# Editing a nanobody against FliS

The target is the bacterial flagellar secretion chaperone FliS.

Target sequence: MQNPQEVYMKKWLETASPVEIVIALYEKMESLLKDIVEMYEKEGENRDTKKEVELANRVSEILYYLKGTLDMKRGGEVAKNLNQFYGICISQLSKAMAEKNLELYKDLLKAIGEMKDAWQEVRKKTG

Starting nanobody, numbered sequentially along the chain: QVQLQESGGGLVAAGGSLRLSCAASGNIFSYLAMGWYRQAPGKERELVASINTYGSTDYADSVKGRFTISRDNAKNTVYLAMASLKPEDTAVYYCAAADFTLLLDVELFRLFVDYWGQGTQVTVSS

Backbone model:
Amino acid sequence: MQNPQEVYMKKWLETASPVEIVIALYEKMESLLKDIVEMYEKEGENRDTKKEVELANRVSEILYYLKGTLDMKRGGEVAKNLNQFYGICISQLSKAMAEKNLELYKDLLKAIGEMKDAWQEVRKKTG
Amino acid sequence: QVQLQESGGGLVAAGGSLRLSCAASGNIFSYLAMGWYRQAPGKERELVASINTYGSTDYADSVKGRFTISRDNAKNTVYLAMASLKPEDTAVYYCAAADFTLLLDVELFRLFVDYWGQGTQVTVSS
């Protein structure tokens, strides 16, 4: 039987750090948005619109989760800027869905990718 | 593509035990984090247990000490052993899989789920 300290250390080593969780959520959003973009490019008007809504709703859920985890009391200007960024992403996603607008989806994908790169730089400096 | 099939549900008396199984198709099972969800009538689907690819587990507070999740990578199967069952455990139980290797708490797991099973009914009589 493993002693409690060994169980704790094993779980700690297998648990993603907060920044790794954030980066993984961004990667998931990128994957979902890439699937939507590909759907438009290959299938156009023949695309499975139920699948598009499902994928977009998953992106929305992740954006709301990220926005809701921000520490607005202690995060200062960084938290304020991220909060505004997520709000803009949510608004643009809603507009892309309503207008069936591939270019808005592409713009969102690019913005998500650029912010993911910024988080990856944070991981490097704190690791 | 992964397909998930639950089995082992049924009717059981309060205080009893039951073991659910979920078989996964395909060859990527060992790369998937697995979880069990349940949905009682009129309620939201909730994660009750998860297990990562390394075998580390997490549980909802409502089932801690009573439920045990485990996996057998050779059989592409995840299990939920349920003991000391209560009428409030009555629900449809769903197997879920996420393409993510590390342990995720119950709130985070949902954000990564890509595959769902069809569900199996568990009914606990008082």
């Amino acid at each position: 039987m493993q002693n409690p300290q060994e169980v704790y250390m094993k779980k700690w080593l297998e648990t993603a750090s907060p920044v790794e969780i954030v980066i993984a959520l961004y990667e998931k959003m990128e994957s979902l948005l890439k699937d939507i973009v590909e759907m438009y490019e290959k299938e156009g008007e023949n695309r499975d619109t139920k699948k598009e809504v499902e994928l977009a709703n998953r992106v929305s859920e992740i954006l709301y989760y990220l926005k809701g985890t921000l520490d607005m009391k202690r995060g200062g200007e960084v938290a304020k800027n991220l909060n505004q960024f997520y709000g803009i992403c949510i608004s643009q996603l809603s507009k892309a869905m309503a207008e069936k607008n591939l270019e808005l989806y592409k713009d969102l994908l690019k913005a998500i990718g650029e912010m993911k790169d910024a988080w990856q730089e944070v991981r490097k400096k704190t690791g | 593509q992964v397909q998930l099939q639950e089995s082992g549900g049924g009717l059981v008396a309060a205080g009893g035990s039951l073991r659910l199984s979920c078989a996964a198709s395909g060859n990527i099972f060992s790369y998937l984090a697995m979880g069990w969800y349940r949905q009682a009538p009129g309620k939201e689907r909730e994660l009750v247990a998860s297990i990562n690819t390394y075998g580390s587990t997490d549980y909802a507070d409502s089932v801690k000490g009573r439920f045990t999740i485990s996996r057998d990578n050779a059989k592409n199967t995840v299990y939920l052993a349920m003991a000391s069952l209560k009428p409030e455990d009555t629900a449809v139980y769903y197997c879920a899989a996420a393409d993510f290797t590390l342990l995720l708490d119950v709130e985070l797991f949902r954000l990564f789920v890509d595959y769902w099973g069809q569900g199996t009914q568990v009914t606990v009589s008082s």

All structures and changes in binding here come from computation, and none has been measured.

## 1. What happens with L108A and D114E together?

Both edits fall in the nanobody's CDR3 loop. L108 rests against the target's I21 and Y65, while D114 forms salt bridges with the target's K28 and R58.

Prediction: The pair is predicted to weaken binding sharply, and no reliable binding position emerges. Alanine may leave a hydrophobic patch uncovered, or the longer glutamate may misplace its charge. The mutant cannot separate these possibilities.

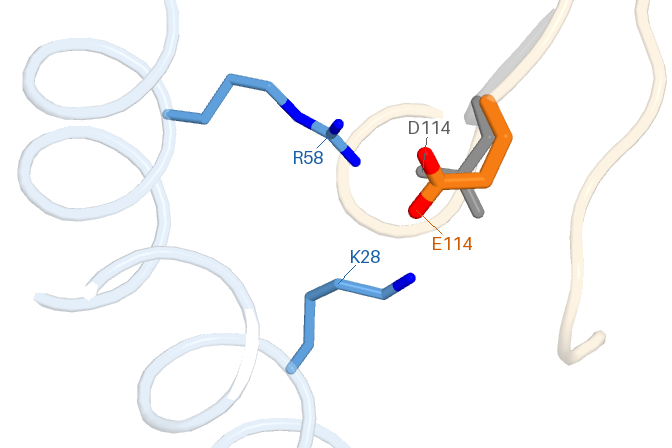
D114E near the target's K28 and R58, with the mutant overlaid on the parent's pose; in close-ups, old side chains are gray, new ones orange and target residues blue. Dashes in these pictures mark polar contacts in a single prediction; some don't hold up in repeat predictions, and the text doesn't count them.

## 2. How does the nanobody respond to L103F and L111V?

In CDR3, L103 makes a backbone-to-backbone hydrogen bond with the target's E14. L111 nestles among the target's L25, E61, I62 and Y65.

Prediction: The predicted effect is strongly negative, leaving the arrangement of the complex uncertain. Valine is shorter than leucine and may underfill the space at 111, though the added ring at 103 could also contribute.

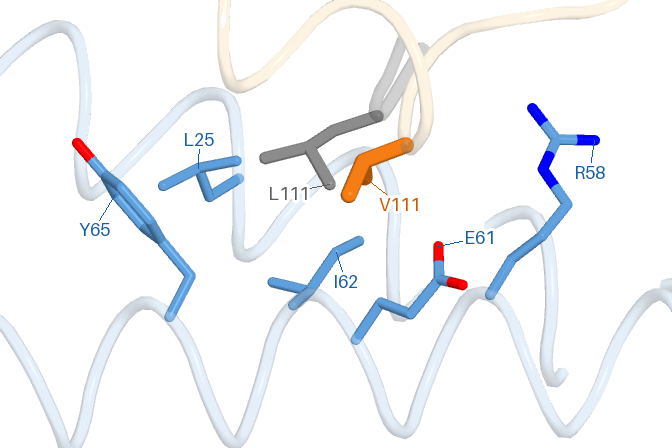
L111V with the target's L25, R58, E61, I62 and Y65.

## 3. What does F112Y do?

This edit adds a hydroxyl to a CDR3 ring that lies against the target's A24 and L25.

Prediction: The edit is predicted to impair binding severely, and the mutant cannot be placed with confidence. A hydroxyl needs room and a hydrogen-bonding partner, and this nonpolar spot may offer neither.

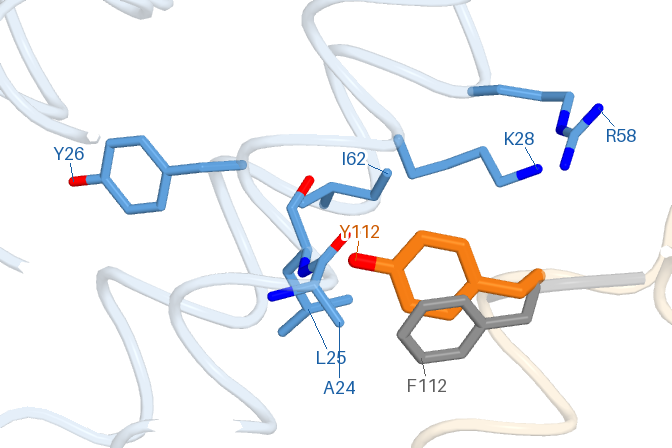
F112Y, overlaid on the parent's pose, near the target's A24, L25, K28 and I62.

## 4. What comes of L102G?

The nanobody's L102, in CDR3, leans on the target's E14 and A16. Glycine removes its side chain altogether.

Prediction: L102G is predicted to strengthen binding, and the mutant becomes the parent sequence. G102 only grazes E14, so new contacts here do not explain the gain. Glycine permits unusual backbone angles, which may help the rest of the loop settle.

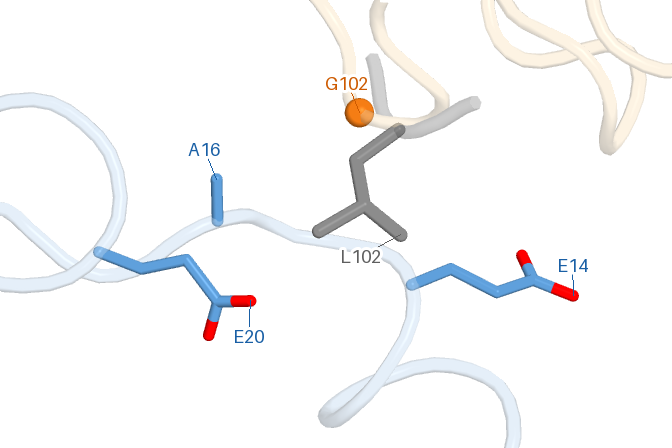
L102G beside the target's E14, A16 and E20.

## 5. How do N52K and L111W fare?

N52, in CDR2, only brushes the target's E14. The nanobody's L111 is surrounded by the target's L25, E61, I62 and Y65.

Prediction: Together they are predicted to diminish binding greatly, with no dependable model of the complex. Tryptophan may be too bulky for a site that fits leucine, but the new charge at 52 cannot be ruled out.

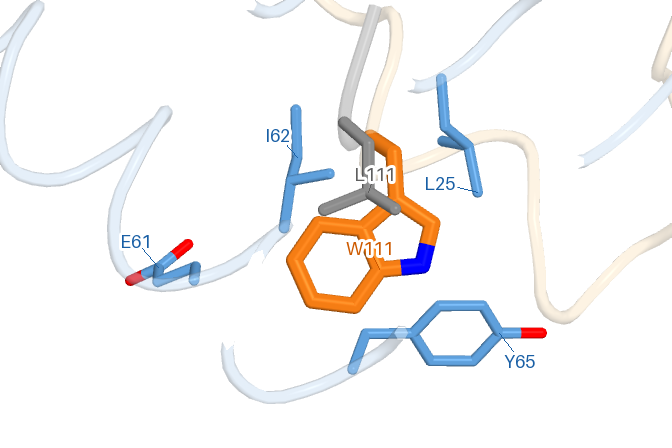
L111W among the target's L25, E61, I62 and Y65.

## 6. What follows from G102N?

The parent's G102 makes only glancing contact with the target's E14. Asparagine introduces a small polar side chain.

Prediction: This is predicted to weaken binding, so glycine stays. N102 finds no lasting partner on the target. With leucine and asparagine both trailing glycine, the position seems to favor flexibility or minimal bulk.

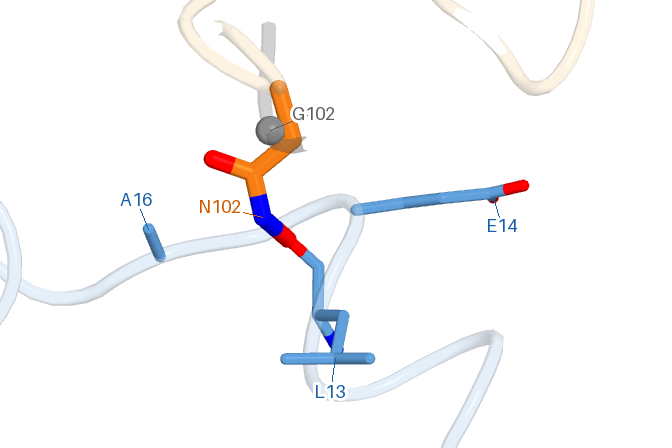
G102N near the target's L13, E14 and A16.

## 7. What about L111Y with F112W?

Both CDR3 side chains grow. L111 contacts the target's L25, E61, I62 and Y65, and in the current parent F112 contacts A24, L25 and K28.

Prediction: The combination is predicted to impair binding badly, and no convincing complex forms in the model. These neighbors share the target's L25, so enlarging both probably crowds the site, although either edit might be enough.

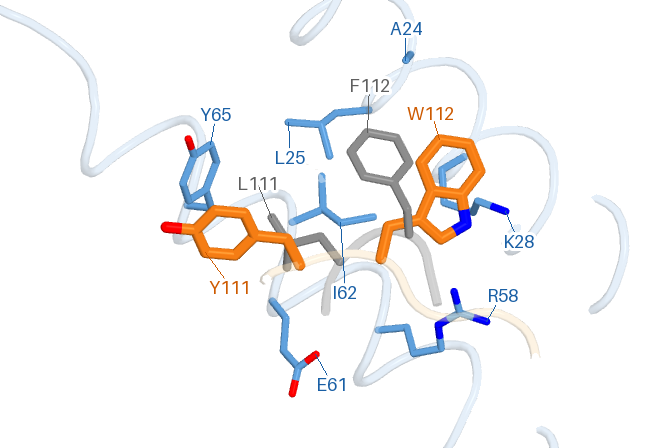
L111Y and F112W, overlaid on the parent's pose, with the target's A24, L25, K28, E61, I62 and Y65.

## 8. What is the effect of L103K?

In the current parent, CDR3's L103 hardly reaches the target's E14. Lysine replaces its hydrophobic side chain with a charged one.

Prediction: The predicted effect is positive, and K103 joins the parent sequence. It has no persistent target contact, so there is no sign of a salt bridge to credit. Lysine may simply suit a water-exposed position better than leucine.

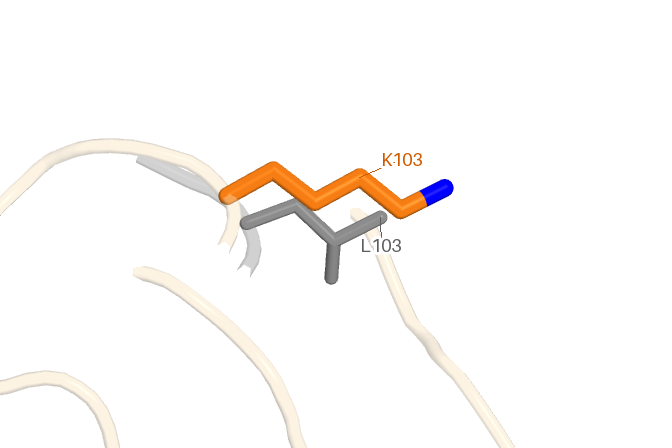
L103K, with no target residue close enough to draw.

## 9. How does F112L play out?

The nanobody's F112 sits against the target's A24, L25 and K28. Leucine is also hydrophobic, but smaller and not aromatic.

Prediction: The swap is predicted to diminish binding and is dropped. L112 keeps A24 and L25 but loses K28. Elsewhere, the nanobody's R110 gains a salt bridge to the target's E61, while its D114 loses the one to R58. The ring may help position the neighboring loop.

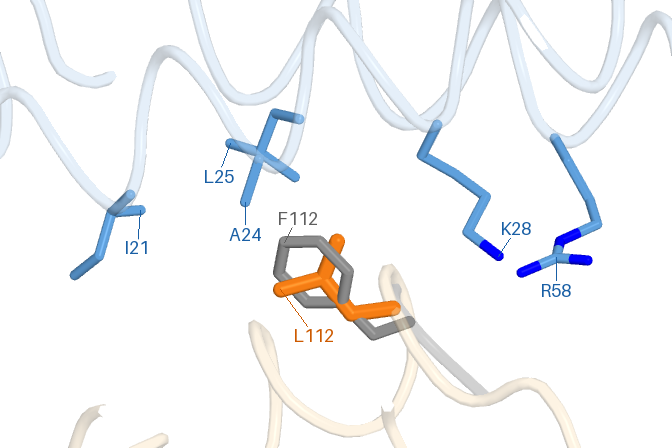
L112 replacing F112 (F112L) near the target's I21, A24, L25, K28 and R58.

## 10. What does D99Q change?

D99, in CDR3, forms a salt bridge with the target's K28. Glutamine is polar but uncharged.

Prediction: D99Q is predicted to impair binding, so aspartate remains. Q99 holds no stable contact with the target, which suggests that the pairing of opposite charges matters here.

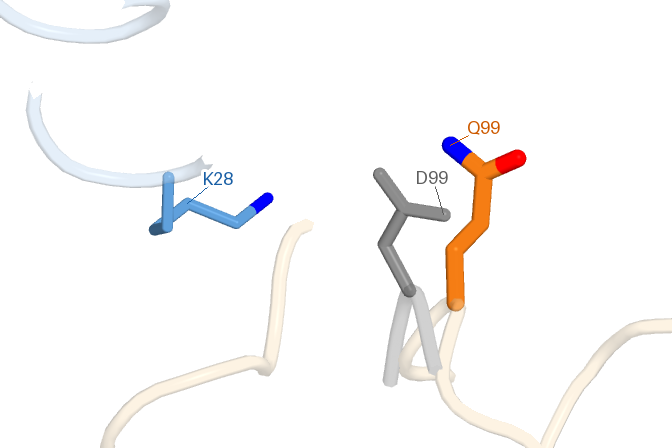
D99Q and the target's K28.

## 11. Where do N52S and V113I lead?

CDR2's N52 now has no consistent target contact. CDR3's V113 hydrogen-bonds through its backbone to the target's R58.

Prediction: The predicted effect is negative, and neither edit is kept. S52 also lacks a regular partner, and I113 retains the hydrogen bond, so the contacts leave the decline unexplained.

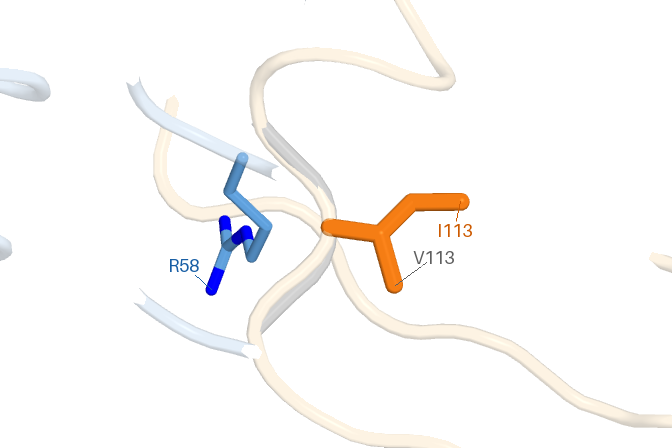
V113I near the target's R58, with the parent overlaid on the mutant's pose.

## 12. What results from Y54G and V106A?

These edits shrink Y54 in CDR2 and V106 in CDR3. Neither residue maintains contact with the target in the parent sequence.

Prediction: The pair is predicted to boost binding, and both edits are carried forward. Neither G54 nor A106 settles against the target. Trimming unused bulk may help the loops arrange themselves, but the contacts give no explanation, and neither edit can take the credit alone.

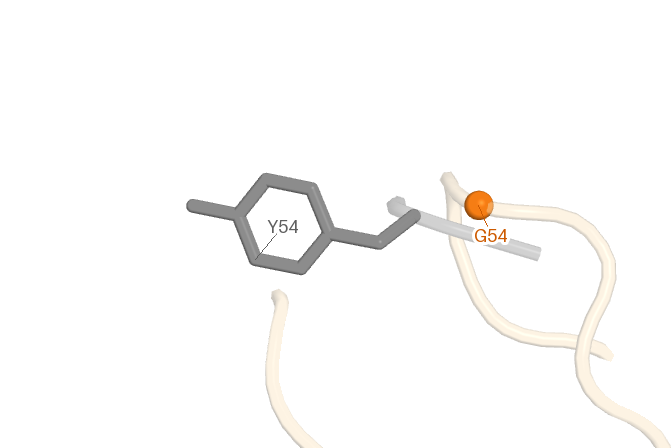
Y54G, with no target residue near enough to show.

## 13. How do L111H and F112Y behave together?

The nanobody's L111 touches the target's L25, E61, I62 and Y65, and its backbone now hydrogen-bonds to R58. Its neighbor F112 covers the target's A24, L25 and K28.

Prediction: A steep loss of binding is predicted, with no trustworthy placement on the target. Both edits bring polar groups into a largely hydrophobic contact. F112Y alone had a similar predicted effect earlier, so histidine's share is unknown.

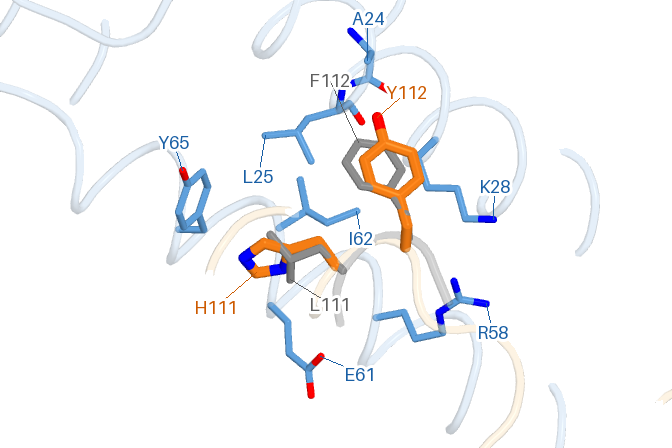
L111H and F112Y with the target's A24, L25, K28, E61, I62 and Y65.

## 14. What does F112L do in the current parent?

The parent sequence now includes G54 and A106, and its F112 still meets the target's A24, L25 and K28.

Prediction: The edit is again predicted to weaken binding, so phenylalanine stays. L112 keeps those contacts, and the nanobody's F100 picks up the target's E20 and I21. However, the salt bridges from the nanobody's D99 to K28 and D114 to R58 disappear. Both F112L mutants lose the bridge to R58, supporting the idea that the ring helps align nearby charges.

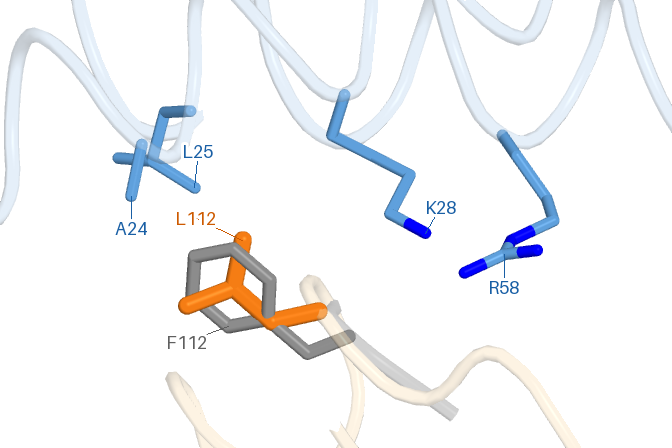
F112L beside the target's A24, L25, K28 and R58.

## 15. What happens with L108V?

CDR3's L108 lies against the target's I21 and Y65. Valine offers a shorter hydrophobic side chain.

Prediction: Binding is predicted to stay about the same, and the parent sequence is retained. V108 keeps Y65 but no longer reaches I21, which the nanobody's L104 now contacts, perhaps making up the difference.

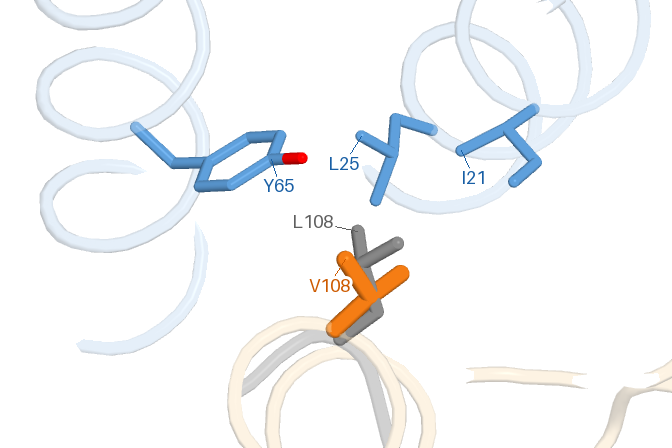
L108V with the target's I21, L25 and Y65.

## The final design and what FliS favors

The best design overall carries Y54G, L102G, L103K and V106A. It is predicted to bind far better than the starting nanobody, with a confidently modelled interface.

Final sequence: QVQLQESGGGLVAAGGSLRLSCAASGNIFSYLAMGWYRQAPGKERELVASINTGGSTDYADSVKGRFTISRDNAKNTVYLAMASLKPEDTAVYYCAAADFTGKLDAELFRLFVDYWGQGTQVTVSS

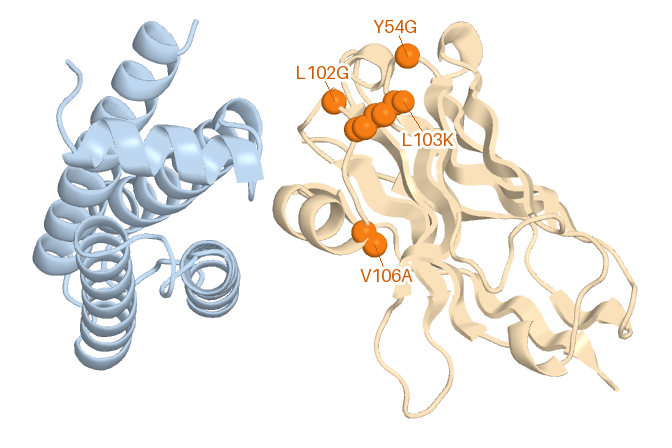
The final complex, with FliS in pale blue, the nanobody in pale orange and side chains that differ from the start as orange spheres.

The predictions favor a hydrophobic stretch of CDR3 laid against the FliS helices. The nanobody's L111 fits among the target's L25, E61, I62 and Y65, and F112 covers A24, L25 and K28. Phenylalanine beats both tyrosine and leucine at 112. Leucine looks safest at 111, though every replacement there came with another edit. Around them, the nanobody's F100 meets the target's A24, E107 meets Y65, and L108 spans I21 and Y65, with valine tolerated at 108.

The predictions also favor acidic partners for the target's basic residues: D99 for K28, and D114 for K28 and R58. The backbones of the nanobody's L111 and V113 add hydrogen bonds to R58.

Outside this core, the models prefer glycine at 102, lysine at 103, and the small pair G54 and A106, while the starting contacts with the target's E14 appear dispensable. They argue against resizing or adding polar groups at 111 and 112, removing the charge at 99, and giving 102 a side chain.